Substitutions in a nanobody against a HipA N-terminal subdomain protein

The starting design is a nanobody modelled against the strands and neighbouring loops of a HipA N-terminal subdomain 1 domain-containing protein from Bacteroidota.

Target: MLKSLKKIFSNTSLNNTNEKFNLSSSKEEHVFVLKYNNHLIGTLKYFNNEWVFYYSDWFKNQNEFRHLLEFPNKEKEYKTKELWPFFSNRIPSIKQPKMQVYLEENANKVNTVDLLEKFGTYSVNNPYKLELAL

Starting nanobody: QVQLVESGGGLVQPRGSLRLSCAASGFISRIYLTSWYRQAPGKEREMVSTISRSGRNINYSDSVKGRFTISRDNAKNTVYLHMNSLKPEDTAVYYCNAVYDRKEPWGQGTQVTVSS

Co-folded model of the target and the binder:
Amino acid sequence: MLKSLKKIFSNTSLNNTNEKFNLSSSKEEHVFVLKYNNHLIGTLKYFNNEWVFYYSDWFKNQNEFRHLLEFPNKEKEYKTKELWPFFSNRIPSIKQPKMQVYLEENANKVNTVDLLEKFGTYSVNNPYKLELAL
Amino acid sequence: QVQLVESGGGLVQPRGSLRLSCAASGFISRIYLTSWYRQAPGKEREMVSTISRSGRNINYSDSVKGRFTISRDNAKNTVYLHMNSLKPEDTAVYYCNAVYDRKEPWGQGTQVTVSS
């Protein structure tokens, strides 16, 4: 369980016995949309072991909306290998019972995308809703 | 560019049913999320239902849960809203919306009228 969970939070895993099969799976694009009051704020993507975030055209034109703390330049496309705290903080710690139950039910075969889909819709720290779109 | 065209609106009796269609054309491979919104006269546009491209994530507003069903047909590039148990309060112009890359294109709307 612990070893498997470390891989989940890194969202990077290579399998030396089925590299072609795993690469095909790990090369699937996953897309989340970040919304507020029915407006698209930005897009979070995961592809080829990399997270990408960028703001929507609508949000870039909103003078009264403060940028998100981790994304101060509204014109930039942000990239990283480890999910930003704005998103990762939506995922319960491994110590929480709901996380332990979820992991037991899924035989510890979950990745960060799965966790973000299951737990990441709402945040206690901000009003932005995150939904899996692709 | 992506274009959305709604159809299927009309006049219907209370407790009746309608199916709305949102047909997408253009660079549709980049559509991530498709949604139905509605706007009654003098009111703000409100979300009715959303469906992800994969079909795995579906949401409904509380006012339509249990009565409306959203679905998609990827072969026809069409998203449907099946509306059952219609009430006069459901009278509105229904709009299709999509998240397309950094943009949110809208259709022109289709009128649904539920007689009182």

All structures and outcomes here come from computation, not from experiment. Residues are numbered sequentially along each chain, without an antibody numbering scheme.

In the nanobody's CDR1, Tyr32 lies against target Val31, Lys45 and Leu134. CDR2 meets the target's last residues, Ala133 and Leu134, while framework Tyr37 touches target Lys35 and Asn38. CDR3 covers target Leu40 and Tyr54 and forms salt bridges around them.

The first mutant carries Asp101→Glu in CDR3, where the aspartate hydrogen-bonds to target Tyr54. The substitution is predicted to be neutral and is not kept. Glutamate preserves the bond, and neighbouring Arg102 gains one to the backbone of target Tyr55. The site appears to have room for a longer acid.

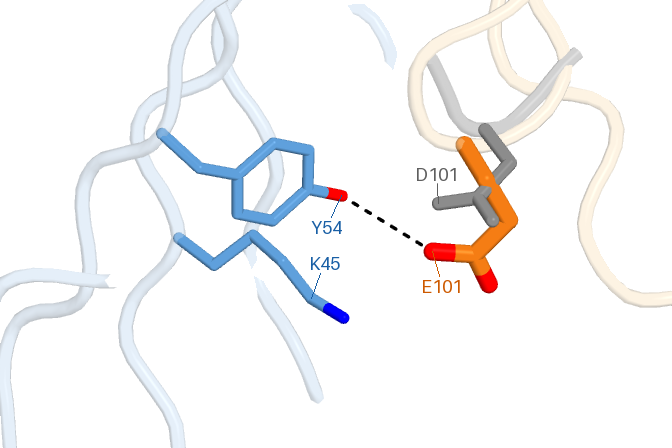
Asp101→Glu near target Lys45 and Tyr54, with the old side chain gray, the new one orange and target residues blue. Dashes in these pictures mark polar contacts in a single prediction; the text counts only contacts that most of the models share.

Leu33→Phe alters a CDR1 residue that only grazes target Val33, Lys35, Glu131 and Ala133. This mutant scores far above the start and becomes the best design so far. The ring packs against target Val33, Glu131, Leu132 and Ala133, probably filling space that leucine leaves open. In CDR2, Ser54 gains a hydrogen bond to the backbone of target Ala133 as Arg53 loses one.

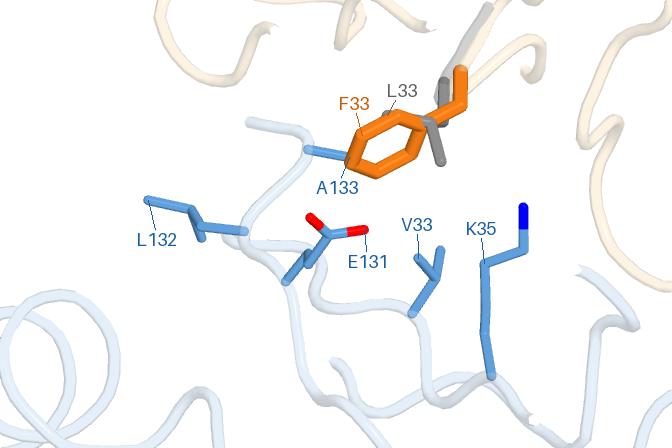
Leu33→Phe among target Val33, Lys35, Glu131, Leu132 and Ala133.

With Phe33 in place, Ser52→Tyr enlarges a CDR2 residue resting on target Ala133. It comes out far behind in the prediction. The tyrosine hydrogen-bonds to target Lys35 and Glu131, but the nanobody's Phe33 loses its packing on target Glu131, Leu132 and Ala133. The two rings seem to compete for one surface, and the serine stays.

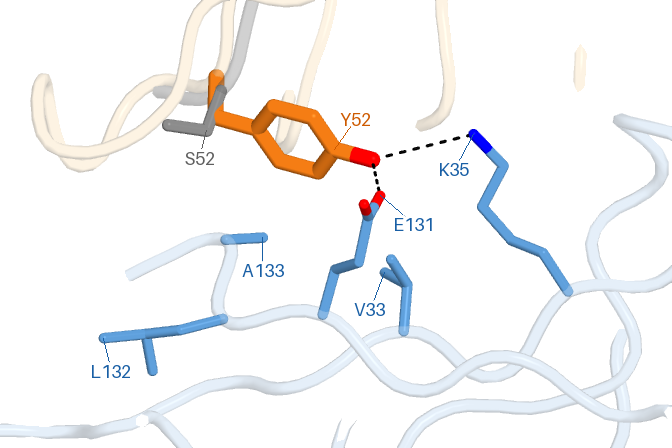
Ser52→Tyr beside target Lys35, Glu131 and Ala133.

The next mutant combines Arg56→His in CDR2 with Arg102→Ile in CDR3. Arg56 forms a salt bridge with target Glu117; Arg102 forms one with target Glu77 and lies along Tyr54, Ser56 and Asp57. The pair ranks far lower than the best design so far. The mutant cannot be placed reliably on the target, so its contacts are unknown. Removing both salt bridges is a plausible cause, but the two effects cannot be separated.

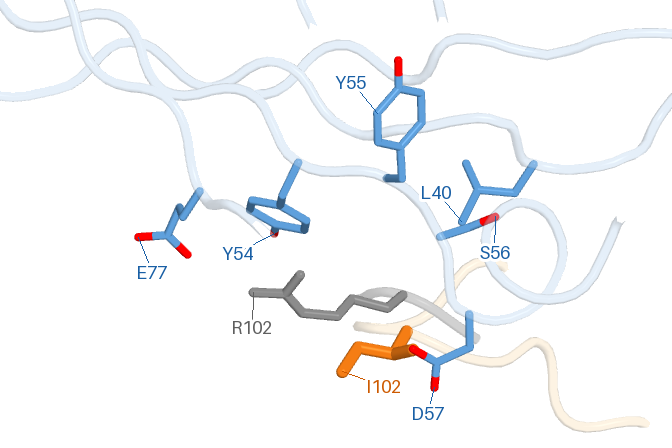
Arg102→Ile, laid onto the earlier design's pose, near target Tyr54, Asp57 and Glu77.

Phe33→Tyr and Glu104→Gln change both the ring on target Val33 and Glu131 to Ala133, and a CDR3 residue that touches target Leu40 and bonds to its backbone. Together they are predicted to be strongly deleterious. Tyr33 hydrogen-bonds to target Glu131 but packs only on Ala133, and the nanobody's Ser54 loses its bonds to that alanine. Gln104 adds a bond to the backbone of target Asn38. The hydroxyl may pull the ring out of its seat, although it is not tested alone.

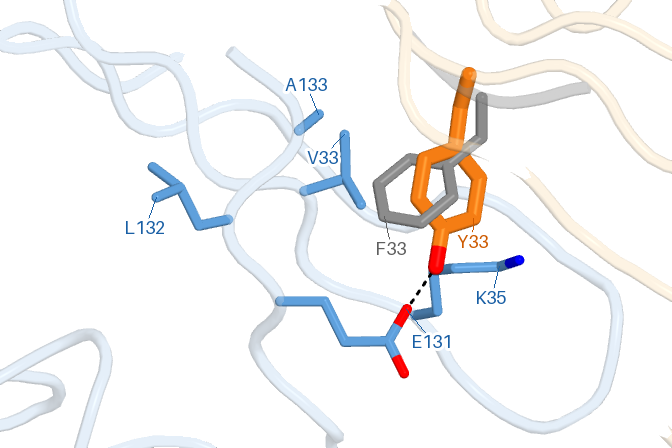
Phe33→Tyr beside target Val33, Glu131 and Ala133.

Phe33→Met puts a flexible chain on the same patch of target Val33 and Glu131 to Ala133. The mutant is expected to be a much weaker binder. Methionine still reaches target Val33 and Glu131 but misses Leu132 and Ala133, suggesting that this surface needs the breadth of a flat ring as well as hydrophobicity.

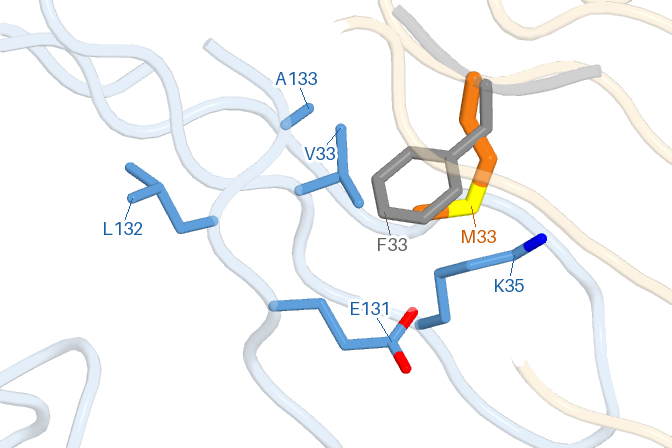
Phe33→Met among target Val33, Glu131, Leu132 and Ala133.

Arg102→His and Glu104→Asp shorten two CDR3 side chains, one paired with target Glu77 and the other bonded to target Leu40. The result scores far below the best design so far. His102 keeps its contact with target Tyr54 and its backbone bond to Asp57 but loses the salt bridge, while Asp104 makes no lasting contact. Aspartate may be too short to reach the target backbone, though either change could be responsible.

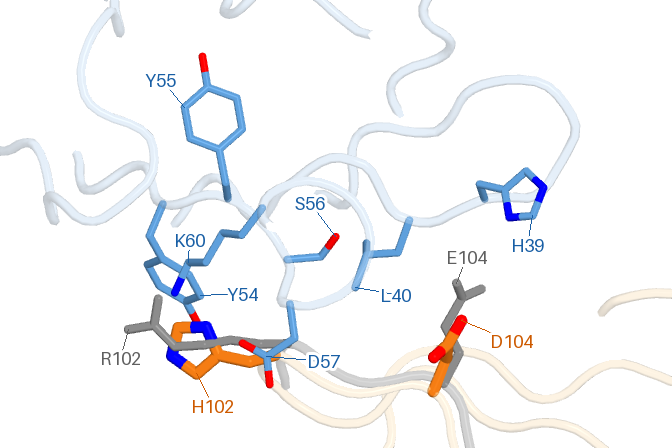
Arg102→His and Glu104→Asp near target Leu40, Tyr54 and Asp57.

Tyr32→Phe comes with Glu104→Arg. The tyrosine hydrogen-bonds to target Lys45 amid Val31, Ala133 and Leu134, and the glutamate holds target Leu40. This mutant falls far behind, and the prediction settles on no dependable arrangement of the complex. With no contacts to read, the missing hydroxyl and a new positive charge near target Lys35 remain only possible explanations.

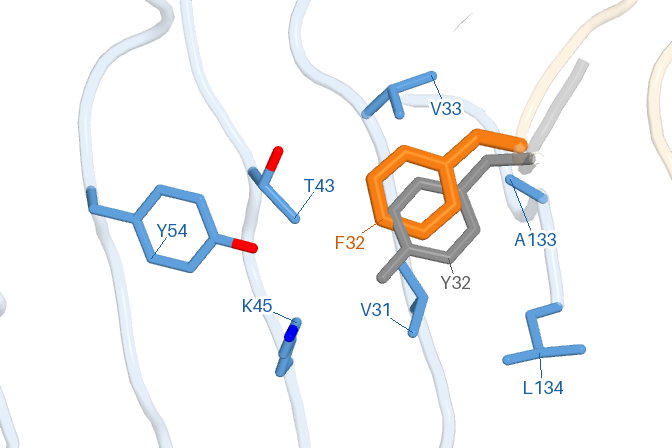
Tyr32→Phe beside target Val31, Lys45, Ala133 and Leu134.

Another mutant pairs Arg53→Leu, at a CDR2 position touching target Leu134, with Glu104→Gln, beside target Leu40. It comes out ahead in the prediction, and both substitutions join Phe33 in the best design so far. Leu53 packs on target Leu134 and restores the backbone bond to Ala133. Gln104 bonds to the backbones of target Asn38 and Leu40 and also lies against His39. Elsewhere, the nanobody's Arg30 gains a salt bridge with target Glu29. Leucine plausibly suits its nonpolar neighbour, and an amide can donate hydrogen bonds where a carboxylate cannot, but the credit belongs to the pair.

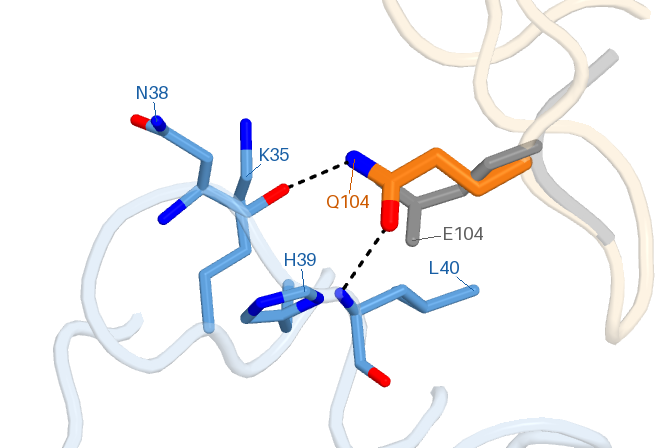
Glu104→Gln beside target Lys35, Asn38, His39 and Leu40.

On this background, Ile28→Thr changes a CDR1 residue with no stable target contact, and Asp101→Glu changes one that bonds to target Tyr54 and, through its backbone, Thr43. The mutant ranks about level, and neither substitution is kept. Glu101 retains both bonds and adds a salt bridge to target Lys45, so an extra contact need not bring a predicted gain.

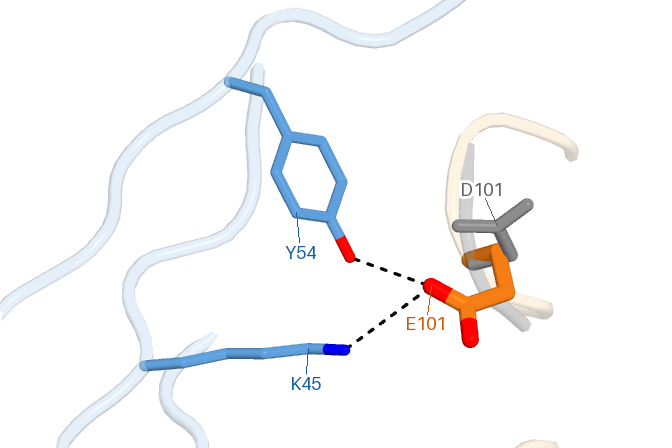
Asp101→Glu near target Lys45 and Tyr54.

Ile28→Thr then appears alone, again replacing an isoleucine that does not engage the target. The prediction is essentially unchanged, and isoleucine stays. Threonine finds no partner either, as expected for a position outside the interface.

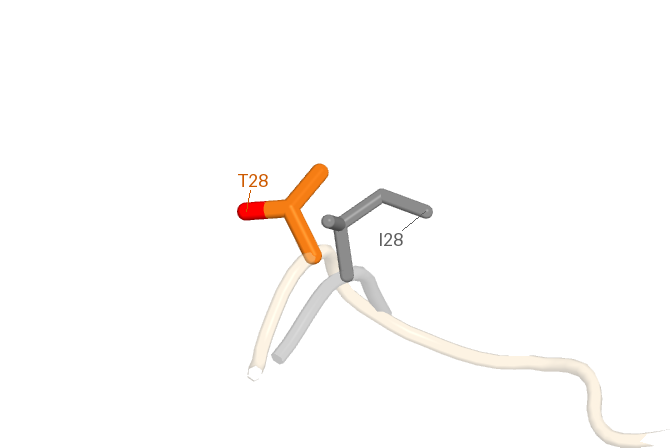
Ile28→Thr, with no target residue near enough to draw.

Phe33→Trp enlarges the ring on target Val33 and Glu131 to Ala133, while Asp101→Met replaces the acid bonded to target Thr43 and Tyr54. The combination ranks far lower. Tryptophan touches the same residues as phenylalanine, but methionine only brushes target Leu40 and Thr43, and the nanobody's Tyr32 loses its hold on target Lys45, Ala133 and Leu134. Either the bulkier ring or the missing acid could unsettle that tyrosine.

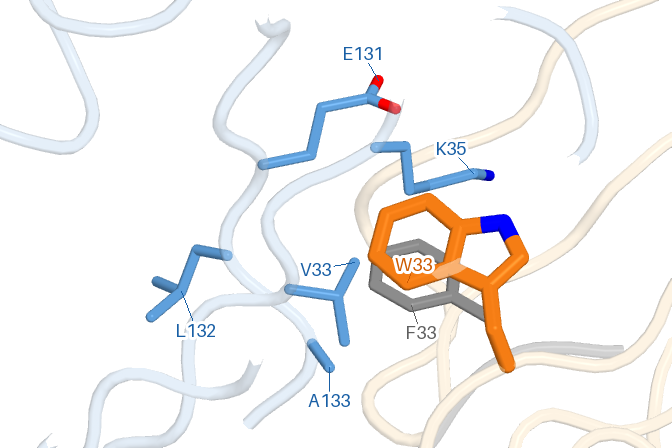
Phe33→Trp among target Val33, Glu131, Leu132 and Ala133.

Arg102→Val replaces a residue that now lies on target Tyr54 and Ser56, bonds to the backbones of Tyr55 and Asp57, and sits near the like charge of Lys60. The mutant is expected to be a weaker binder. Valine keeps the packing and the bond to target Asp57 and removes the charge conflict, but loses the bond to Tyr55. Arginine's long polar reach seems to outweigh the repulsion.

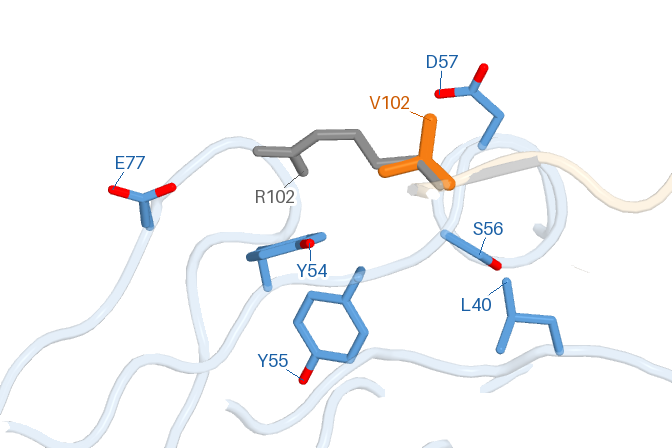
Arg102→Val beside target Tyr54, Tyr55, Ser56 and Asp57.

Next along CDR3, Lys103→Pro changes the salt-bridge partner of target Asp57. It is predicted to be highly deleterious. The nanobody shifts on the target and proline meets target Trp58, while the nanobody's Asp101 comes close to the like-charged target Asp57. Its Tyr32 and Tyr37 also lose contacts. Proline both removes a charge and restricts the backbone, and either may contribute to the shift.

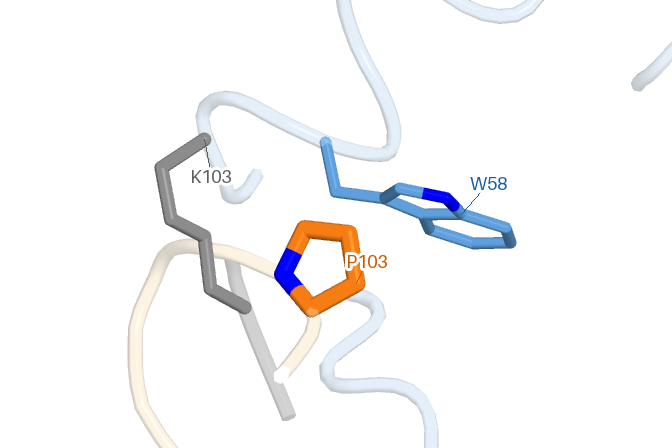
Lys103→Pro near target Trp58, with the old binder laid onto the new pose.

Gly55→Arg, at a CDR2 position with no regular target partner, is combined with Asp101→Glu, at the residue bonded to target Thr43 and Tyr54. The mutant scores about the same as the best design so far and is set aside. Arg55 stays free of the target, and Glu101 only skims target Leu40 and Thr43. The contacts do not explain why the lost bonds cost so little.

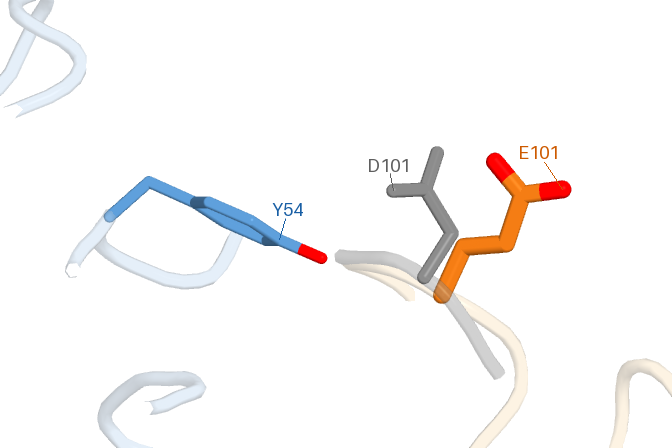
Asp101→Glu beside target Tyr54.

Asp101→Val puts a branched, nonpolar residue in place of the same partner of target Thr43 and Tyr54. This mutant scores far below the best design so far. Valine makes only glancing contacts, and the nanobody's Tyr32 loses its hydrogen bond to target Lys45, as it does in the mutant carrying methionine here. Because glutamate is tolerated even without the bond to target Tyr54, the important feature may be a negative charge near that lysine.

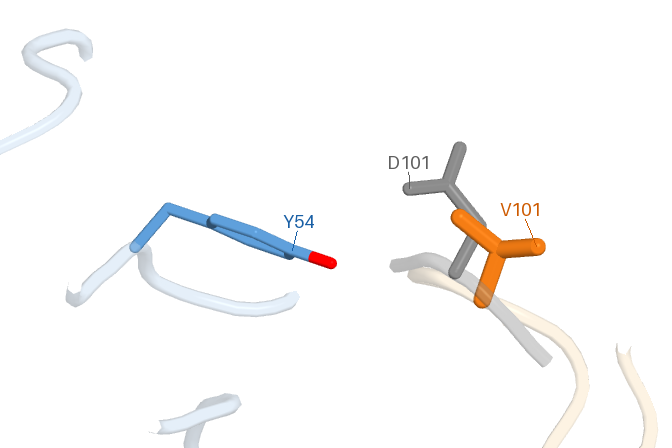
Asp101→Val beside target Tyr54.

Tyr32→Gln replaces the CDR1 ring that spans target Val31, Val33, Ala133 and Leu134 and bonds to Lys45. A much weaker binder is predicted. Glutamine keeps some packing but reaches neither target Leu134 nor Lys45, and the nanobody's Arg30, Ser54 and Asp101 also lose contacts. The tyrosine therefore appears to help seat all three loops.

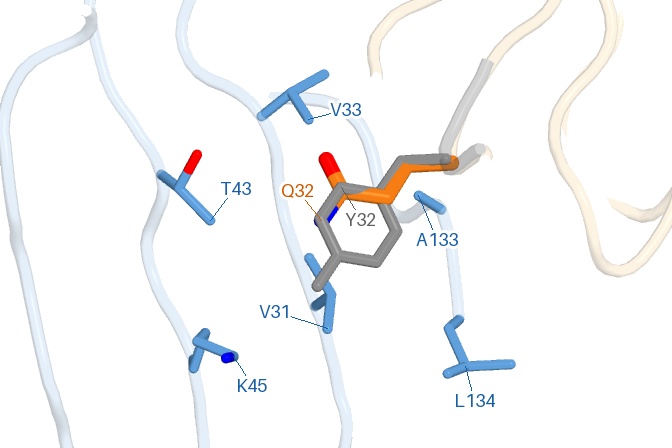
Tyr32→Gln among target Val31, Val33, Lys45, Ala133 and Leu134.

Arg30→Lys exchanges the CDR1 residue paired with target Glu29. The change is predicted to be neutral, and arginine is retained. Lysine forms the same salt bridge, so either positive side chain seems to serve, even though the nanobody's Tyr32 slips off target Leu134.

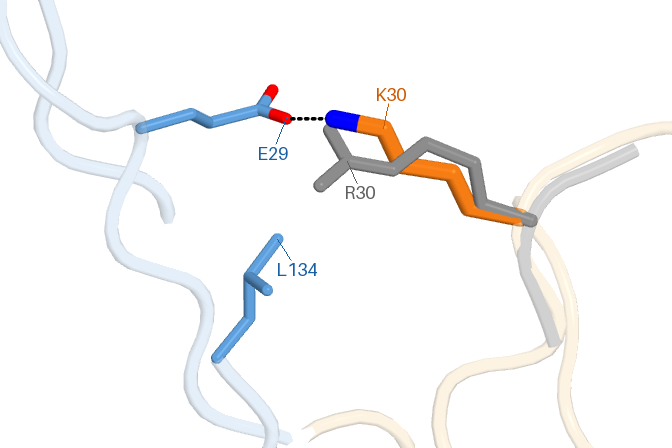
Arg30→Lys near target Glu29 and Leu134.

The best design overall carries Leu33→Phe, Arg53→Leu and Glu104→Gln. It ranks far higher than the start, and its interface is predicted with confidence.

Final nanobody: QVQLVESGGGLVQPRGSLRLSCAASGFISRIYFTSWYRQAPGKEREMVSTISLSGRNINYSDSVKGRFTISRDNAKNTVYLHMNSLKPEDTAVYYCNAVYDRKQPWGQGTQVTVSS

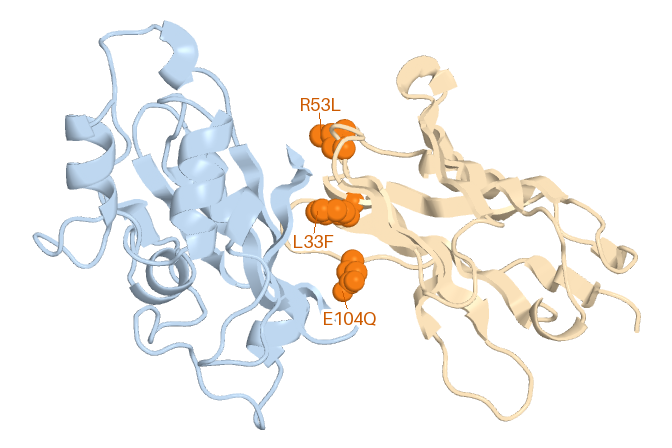
The final complex, with the target pale blue, the nanobody pale orange and the side chains that differ from the start as orange spheres.

Against this target, the predictions favor a binder built around two aromatic residues in CDR1. Tyr32 covers a nonpolar patch and bonds to target Lys45, while Phe33 fits between target Val33 and the terminal strand. CDR2 follows that strand through backbone hydrogen bonds, with a small residue at position 52 apparently leaving room for the phenylalanine. Leu53 against target Leu134 and Gln104 against the backbone of target Asn38 and Leu40 are favored as a pair.

Around this core, the predictions favor an acid at binder position 101, arginine at 102, lysine at 103 facing target Asp57, and a positive residue at 30 facing target Glu29. The changes tried at binder positions 28 and 55 make little difference. The substitutions to avoid are glutamine at 32, methionine at 33, tyrosine at 52, valine at 101 or 102, and proline at 103. Tyrosine or tryptophan at 33, aspartate or arginine at 104, and removal of the Tyr32 hydroxyl or of Arg56 are also suspect, although each is seen only alongside another change.